The starting design was a 78-residue minibinder that laid two helices against the helical surface of a spore coat protein from Bacillales. All complexes described here were modelled, and the binding outcomes are predictions drawn from those models, not measurements.

Target sequence: MTKHLGIHEALELHEYLAFKNVCLTKSALMSKLAVDEELKAILEADAETGVRHIQTLQEFFTDRGSEE

Starting binder sequence: SRERRERLKRLLSQQLKVIVSTALSILYEINPAYGMSEEQIREIAIKNATELGKKIYPELSDKEVEELARASVNEQMN

In silico complex, binder last:
Amino acid sequence: MTKHLGIHEALELHEYLAFKNVCLTKSALMSKLAVDEELKAILEADAETGVRHIQTLQEFFTDRGSEE
Amino acid sequence: SRERRERLKRLLSQQLKVIVSTALSILYEINPAYGMSEEQIREIAIKNATELGKKIYPELSDKEVEELARASVNEQMN
Repeated sequence: MTKHLGIHEALELHEYLAFKNVCLTKSALMSKLAVDEELKAILEADAETGVRHIQTLQEFFTDRGSEE
Repeated sequence: SRERRERLKRLLSQQLKVIVSTALSILYEINPAYGMSEEQIREIAIKNATELGKKIYPELSDKEVEELARASVNEQMN
């Protein structure tokens, strides 16, 4: 159950999450292929941030927090 | 709970469609320069999807995530 999202907000968030998963996949995969250590570090940091953003946004859809 | 775990697996399965298709698209696009075999591409895609799935869904076991990732990659590569 979505906490406080309207139907249109939920649909747009689903599209945004798909986009975030694309971006995460790109940064994560490219970080493994990068040879330049500075580029590799940038891509790894971006991937780490992307994971945290996706986890946070998904809480609006998996809403398994309170049992109250 | 068992119900929550099954829900998380269904969510991951849907996300894997995007994660795997994106990874395969990139791997095939760069492959002329890299010369990877079909099996190398498969294993790289599985490893990438497994690592991301484990990070996004820490409640799922490593085995569950890998099984779902491998299934998705195999489905999309056929």

On the binder's first helix, Gln15 hydrogen-bonded to target Asn21 and Gln58, while Val18, Ile19, Thr22, Ile26 and Leu27 lined the target from Asn21 to Leu29. On the second, Glu51 formed a salt bridge with target Lys32, and Asn48, Leu52, Lys55 and Ile56 covered mostly nonpolar residues.

Round 1 combined Leu27→Phe and Leu52→Phe. The first leucine had touched target Leu29, and the second target Leu24, Thr25 and Ala28. In silico, the pair lowered affinity sharply, and it was dropped. The binder could no longer be placed reliably, so crowding by either ring was only a possible explanation.

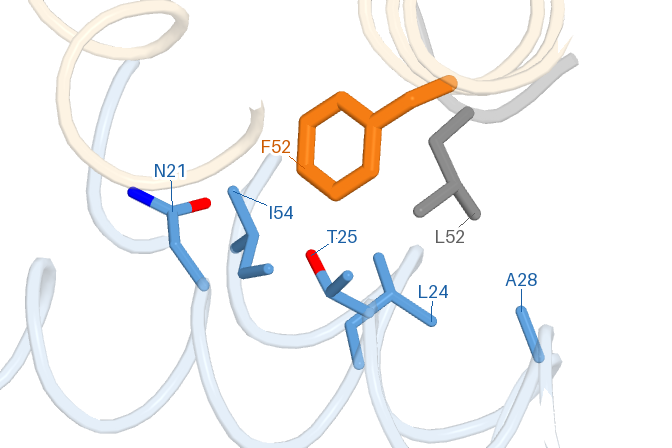
Leu52→Phe is shown near target Leu24, Thr25 and Ala28, with the old side chain gray, the new one orange and target residues blue. Dashes in these pictures mark polar contacts in a single prediction; the text goes by what most predictions agree on, which may be fewer bonds.

Round 2 paired Ala23→Val, at a site grazing target Thr25 and Leu29, with Ile56→Leu, at one resting on target Ile54. Grafting both onto the incumbent, the best design so far, left its predicted grip about the same, and neither was kept. Leu56 additionally reached target Leu24, Val51 and Gln55, but Val23 stayed marginal. Binder Leu27 and Asn48 lost target Leu29, perhaps offsetting the gains.

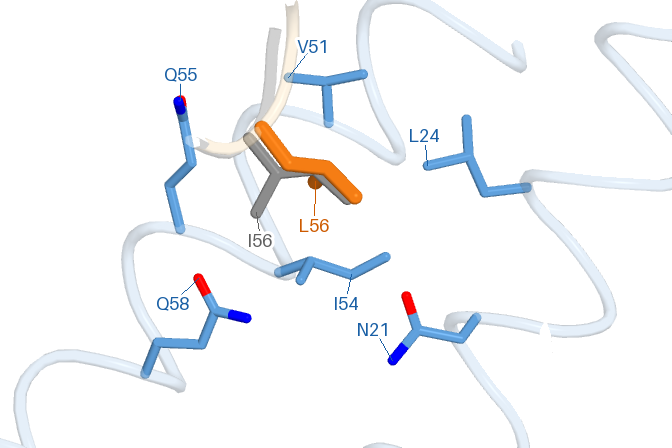
Ile56→Leu is shown with target Leu24, Val51, Ile54 and Gln55.

Round 3 made Leu52→Gln and Lys55→Phe on the second helix. The leucine had covered target Leu24, Thr25 and Ala28, and the lysine had met target Val51 and made a backbone hydrogen bond with Gln55. With these swaps, the modelled binder appeared to bind far less tightly, and both were discarded. No dependable arrangement emerged to show which was responsible.

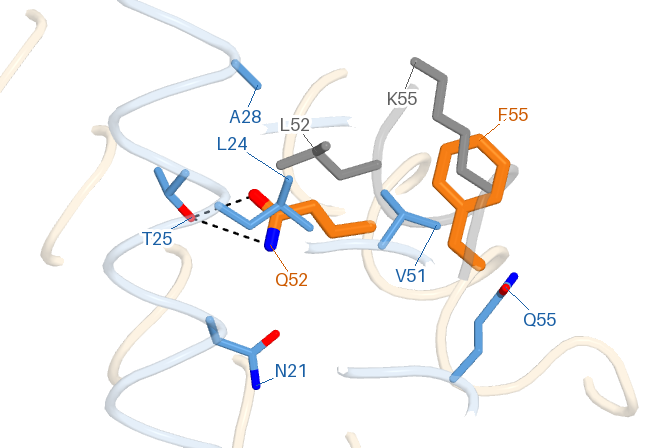
Leu52→Gln and Lys55→Phe are shown with target Leu24, Ala28, Val51 and Gln55.

Round 4 tested Asn48→Met, where the asparagine had leaned on target Leu29. Upon this swap, the complex was predicted to form about as readily, and the incumbent stood. Methionine spread across target Ala28, Leu29 and Lys32, but ordering its flexible chain may have cost what the wider contact gained.

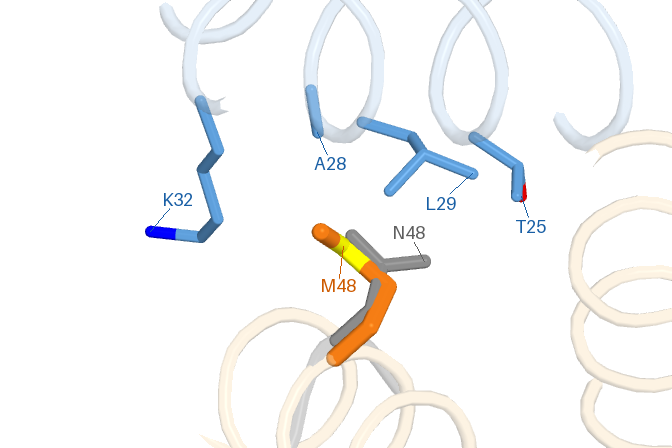
Asn48→Met is shown with target Ala28, Leu29 and Lys32.

Round 5 joined Ile19→Leu, beside target Asn21, to Glu51→Lys, at the salt bridge with target Lys32. Computed affinity fell steeply, and the pair was rejected. The model gave no trustworthy placement. Repulsion between the two lysines was a plausible cause, although the altered branching at position 19 could also have mattered.

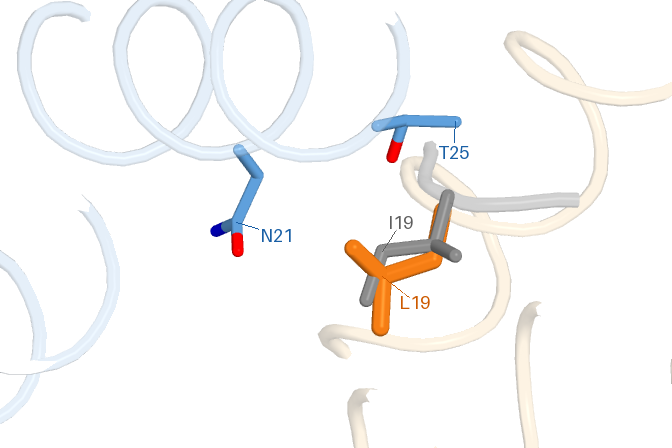
Ile19→Leu is shown with target Asn21 and Thr25.

Round 6 introduced Ile30→Val and Ile56→Leu, replacing residues that had skimmed target Leu33 and rested on target Ile54, respectively. Adding them improved the predicted grip, and both were carried forward. Val30 remained peripheral, whereas Leu56 spanned target Leu24, Val51 and Ile54 and made a backbone hydrogen bond with Gln55. Leucine's shape probably suited this nonpolar patch, but it had brought no net gain in round 2, and neither swap was tested alone.

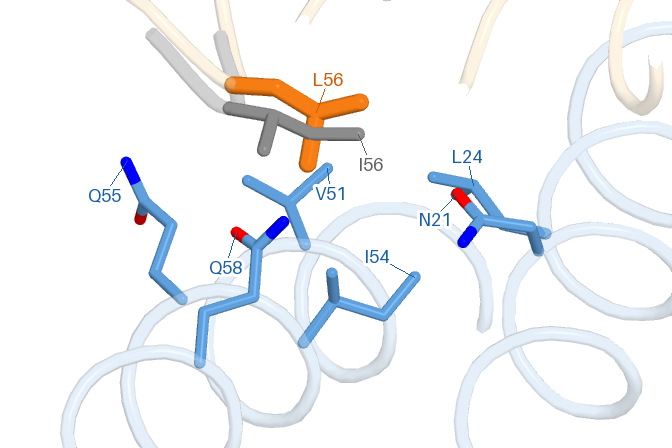
Ile56→Leu is shown among target Leu24, Val51, Ile54 and Gln55.

Round 7 made Ala23→Leu, where alanine had scarcely reached target Thr25 and Leu29. With it, the modelled binder appeared to bind about as tightly, and alanine stayed. Leucine engaged both residues, while binder Thr22 shifted from target Val22 to Lys26 and binder Asn48 from target Leu29 to Lys32, suggesting a roughly even trade.

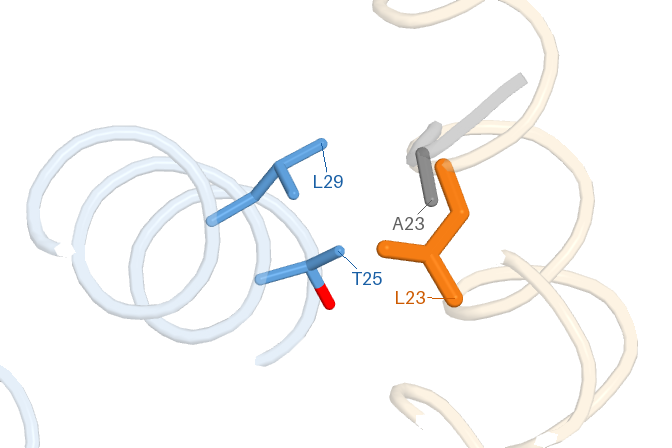
Ala23→Leu is shown with target Thr25 and Leu29.

Round 8 tested Thr22→Trp at a first-helix site facing target Val22 and Thr25. Upon this swap, the complex was predicted to form much less readily, so threonine was retained. Tryptophan touched the same residues, leaving the loss unexplained by contacts, though its bulk may have fitted poorly between the helices.

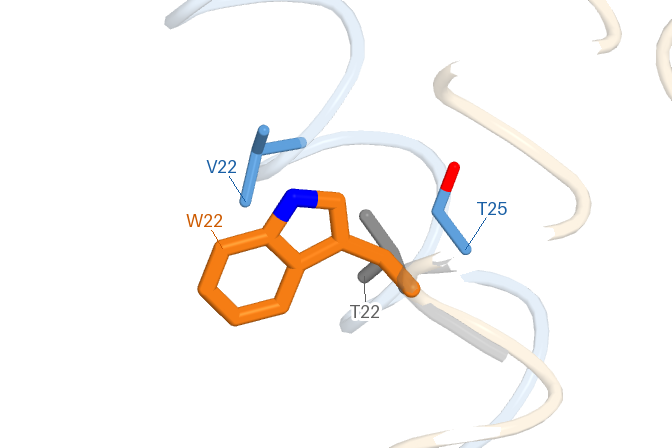
Thr22→Trp is shown with target Val22 and Thr25.

Round 9 made Ile26→Thr, where isoleucine had lain against target Lys26 and Leu29. In silico, affinity was essentially unaltered, and the swap was not adopted. Threonine still met target Leu29 and hydrogen-bonded to Lys26, which may have compensated for its smaller nonpolar surface.

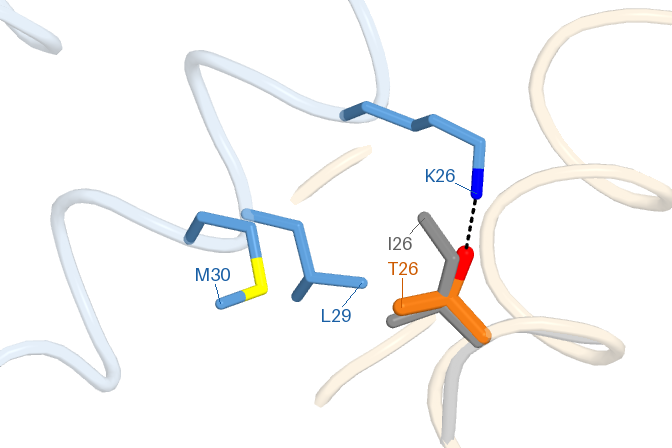
Ile26→Thr is shown with target Lys26, Leu29 and Met30.

Round 10 placed Leu8→Met early in the first helix, where leucine had made no lasting target contact. Grafting it onto the incumbent strengthened the predicted grip, and it was kept. Met8 settled against target Thr62. Binder Arg7 also gained a hydrogen bond to that residue's backbone, and binder Leu11 and Gln15 met target Gln58 and Leu17, respectively. The longer, unbranched side chain apparently helped seat this end of the helix.

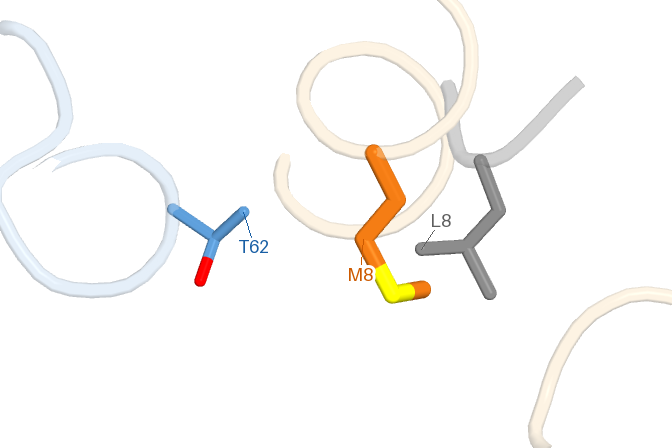
Leu8→Met is shown with target Thr62.

Round 11 combined Leu11→Tyr, beside target Gln58, with Leu56→Val, over target Leu24, Val51 and Ile54. With both, the modelled binder appeared to bind much less tightly, and the leucines stayed. Tyr11 met target Phe61 instead, Val56 retained only target Ile54, and a salt bridge from binder Arg4 to target Asp63 disappeared. Valine was probably too short for its patch, though tyrosine may have contributed.

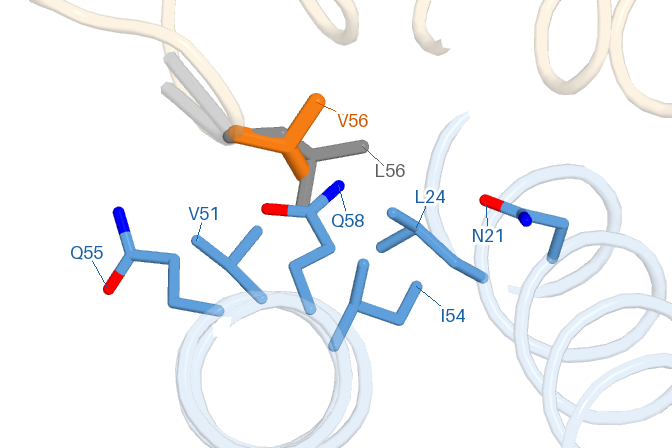
Leu56→Val is shown with target Leu24, Val51, Ile54 and Gln58.

Round 12 reversed a charge with Glu3→Arg, at a binder position with no persistent target partner. The complex was predicted to form about as readily, and the incumbent was unchanged. Arginine found no steady partner either, consistent with a site outside the interface.

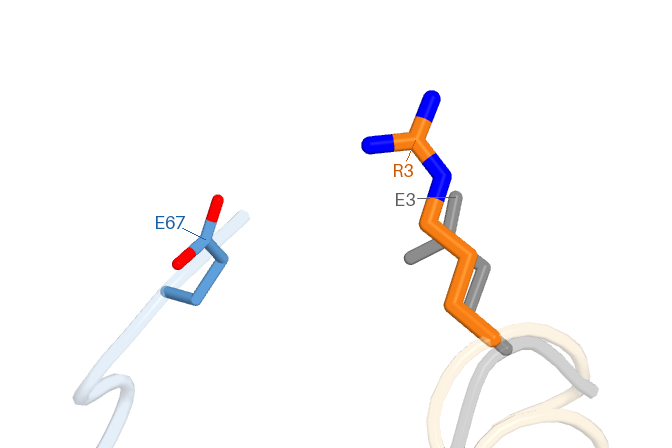
Glu3→Arg is shown with target Glu67.

Round 13 paired Tyr34→Val, where the ring had touched target Leu33, with Leu56→Ser, over target Leu24, Val51 and Ile54. Computed affinity dropped greatly, and both were discarded. Val34 lost contact, and Ser56 only brushed target Val51, Gln55 and Gln58. Uncovering the nonpolar patch was a likely cause, in line with round 11, but the swaps were not separated.

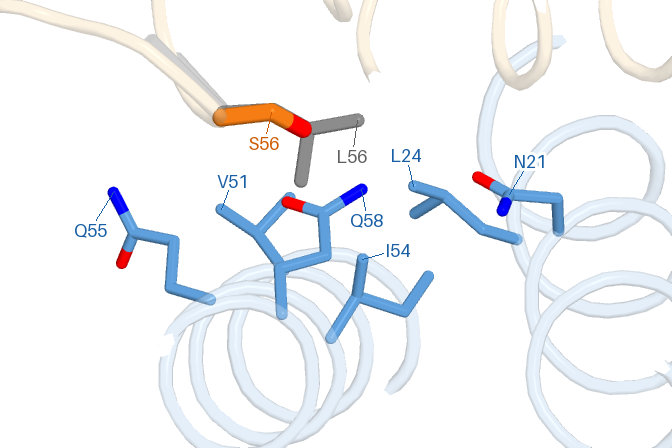
Leu56→Ser is shown with target Leu24, Val51, Ile54 and Gln58.

Round 14 made Glu3→Asn, away from the interface, and Leu52→Glu, against target Leu24, Thr25 and Ala28. Adding them left the predicted grip roughly unchanged, and neither was kept. Asn3 remained unengaged, while Glu52 still lay on target Leu24 and Thr25 and hydrogen-bonded to the latter. Its methylene groups and new bond may together have stood in for leucine.

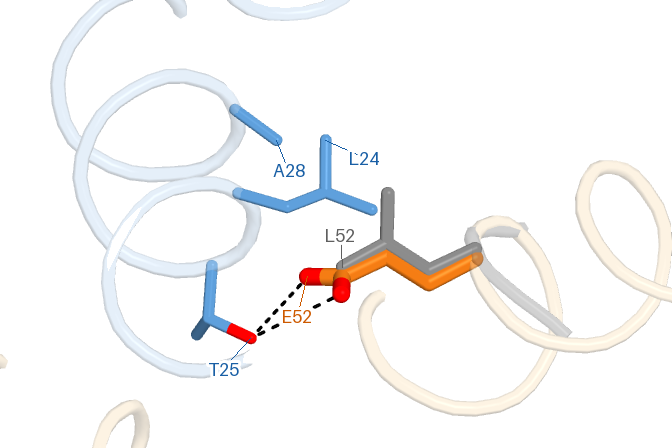
Leu52→Glu is shown with target Leu24, Thr25 and Ala28.

Round 15 combined Ala23→Leu, at the marginal contact with target Thr25 and Leu29, and Tyr57→Gln, in a loop where tyrosine had touched and hydrogen-bonded to target Gln58. With these, the modelled binder appeared to bind more tightly, and it became the incumbent. Leu23 engaged target Thr25 and Leu29, binder Asn48 hydrogen-bonded to target Lys32, and Gln57 hardly reached target Gln58. Because Leu23 alone had been neutral in round 7, the gain may have depended on Gln57 or on the Met8 acquired since; the contacts did not settle this.

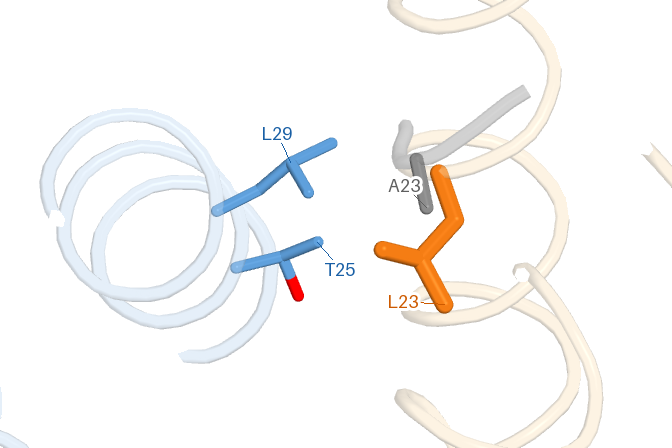
Ala23→Leu is shown beside target Thr25 and Leu29.

Round 16 tested Asn48→Leu, at the hydrogen bond to target Lys32, with Gln57→Ala, at the faint contact with target Gln58. Upon these swaps, the complex was predicted to form about as readily, and the incumbent stood. Leu48 rested against target Lys32 and Ala57 had no steady partner, suggesting that neither amide was essential.

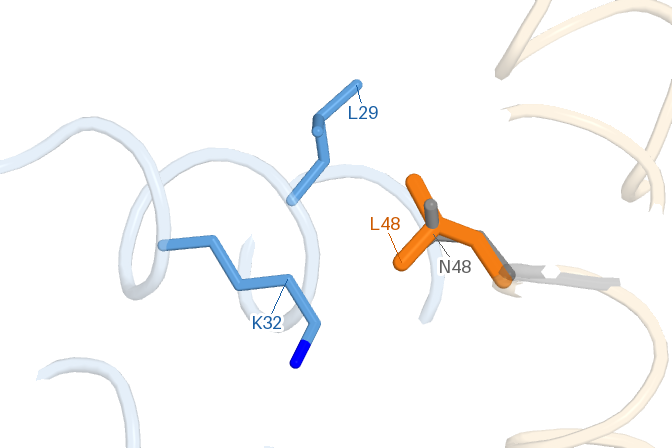
Asn48→Leu is shown with target Leu29 and Lys32.

The best design overall came from round 15 and carried Leu8→Met, Ala23→Leu, Ile30→Val, Ile56→Leu and Tyr57→Gln. It was predicted to bind far better than the start, through a confidently modelled interface.

Final binder sequence: SRERRERMKRLLSQQLKVIVSTLLSILYEVNPAYGMSEEQIREIAIKNATELGKKLQPELSDKEVEELARASVNEQMN

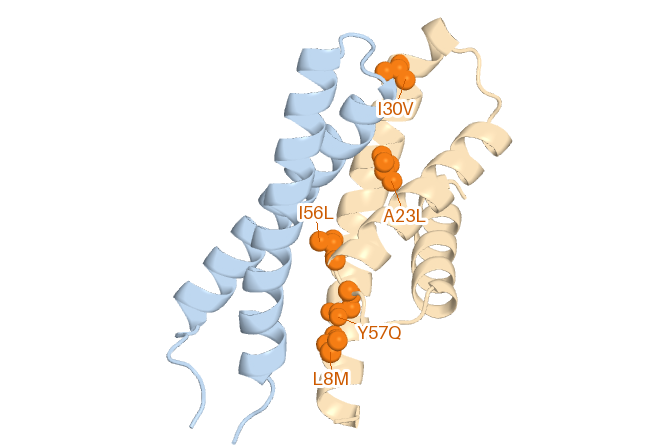
The whole final complex is shown with the target pale blue, the binder pale orange and side chains that differ from the start as orange spheres.

Taken together, the predictions favored a first helix engaged along its length. At one end, flexible, nonpolar Met8 met target Thr62, Arg4 and Arg7 bonded to target Asp63 and Ser66, and Leu11 covered target Gln58 and Phe61. Polar Gln15 bridged target Asn21 and Gln58, and compact Thr22 joined aliphatic residues at 18, 19, 23, 26 and 27 along the target stretch from Asn21 to Leu29. On the second helix, the favored designs had leucine at 56 for target Leu24, Val51 and Ile54, and retained Lys55 beside target Val51 and acidic Glu51 opposite target Lys32.

Binder positions 3, 26, 48 and 57 tolerated changes of chemistry, and 52 accepted glutamate. The clearest thing to avoid was a bulky ring at 22. Valine or serine at 56, lysine at 51, and aromatic residues at 11, 27, 52 or 55 also accompanied large predicted losses, but only in paired swaps, so their individual costs remained uncertain.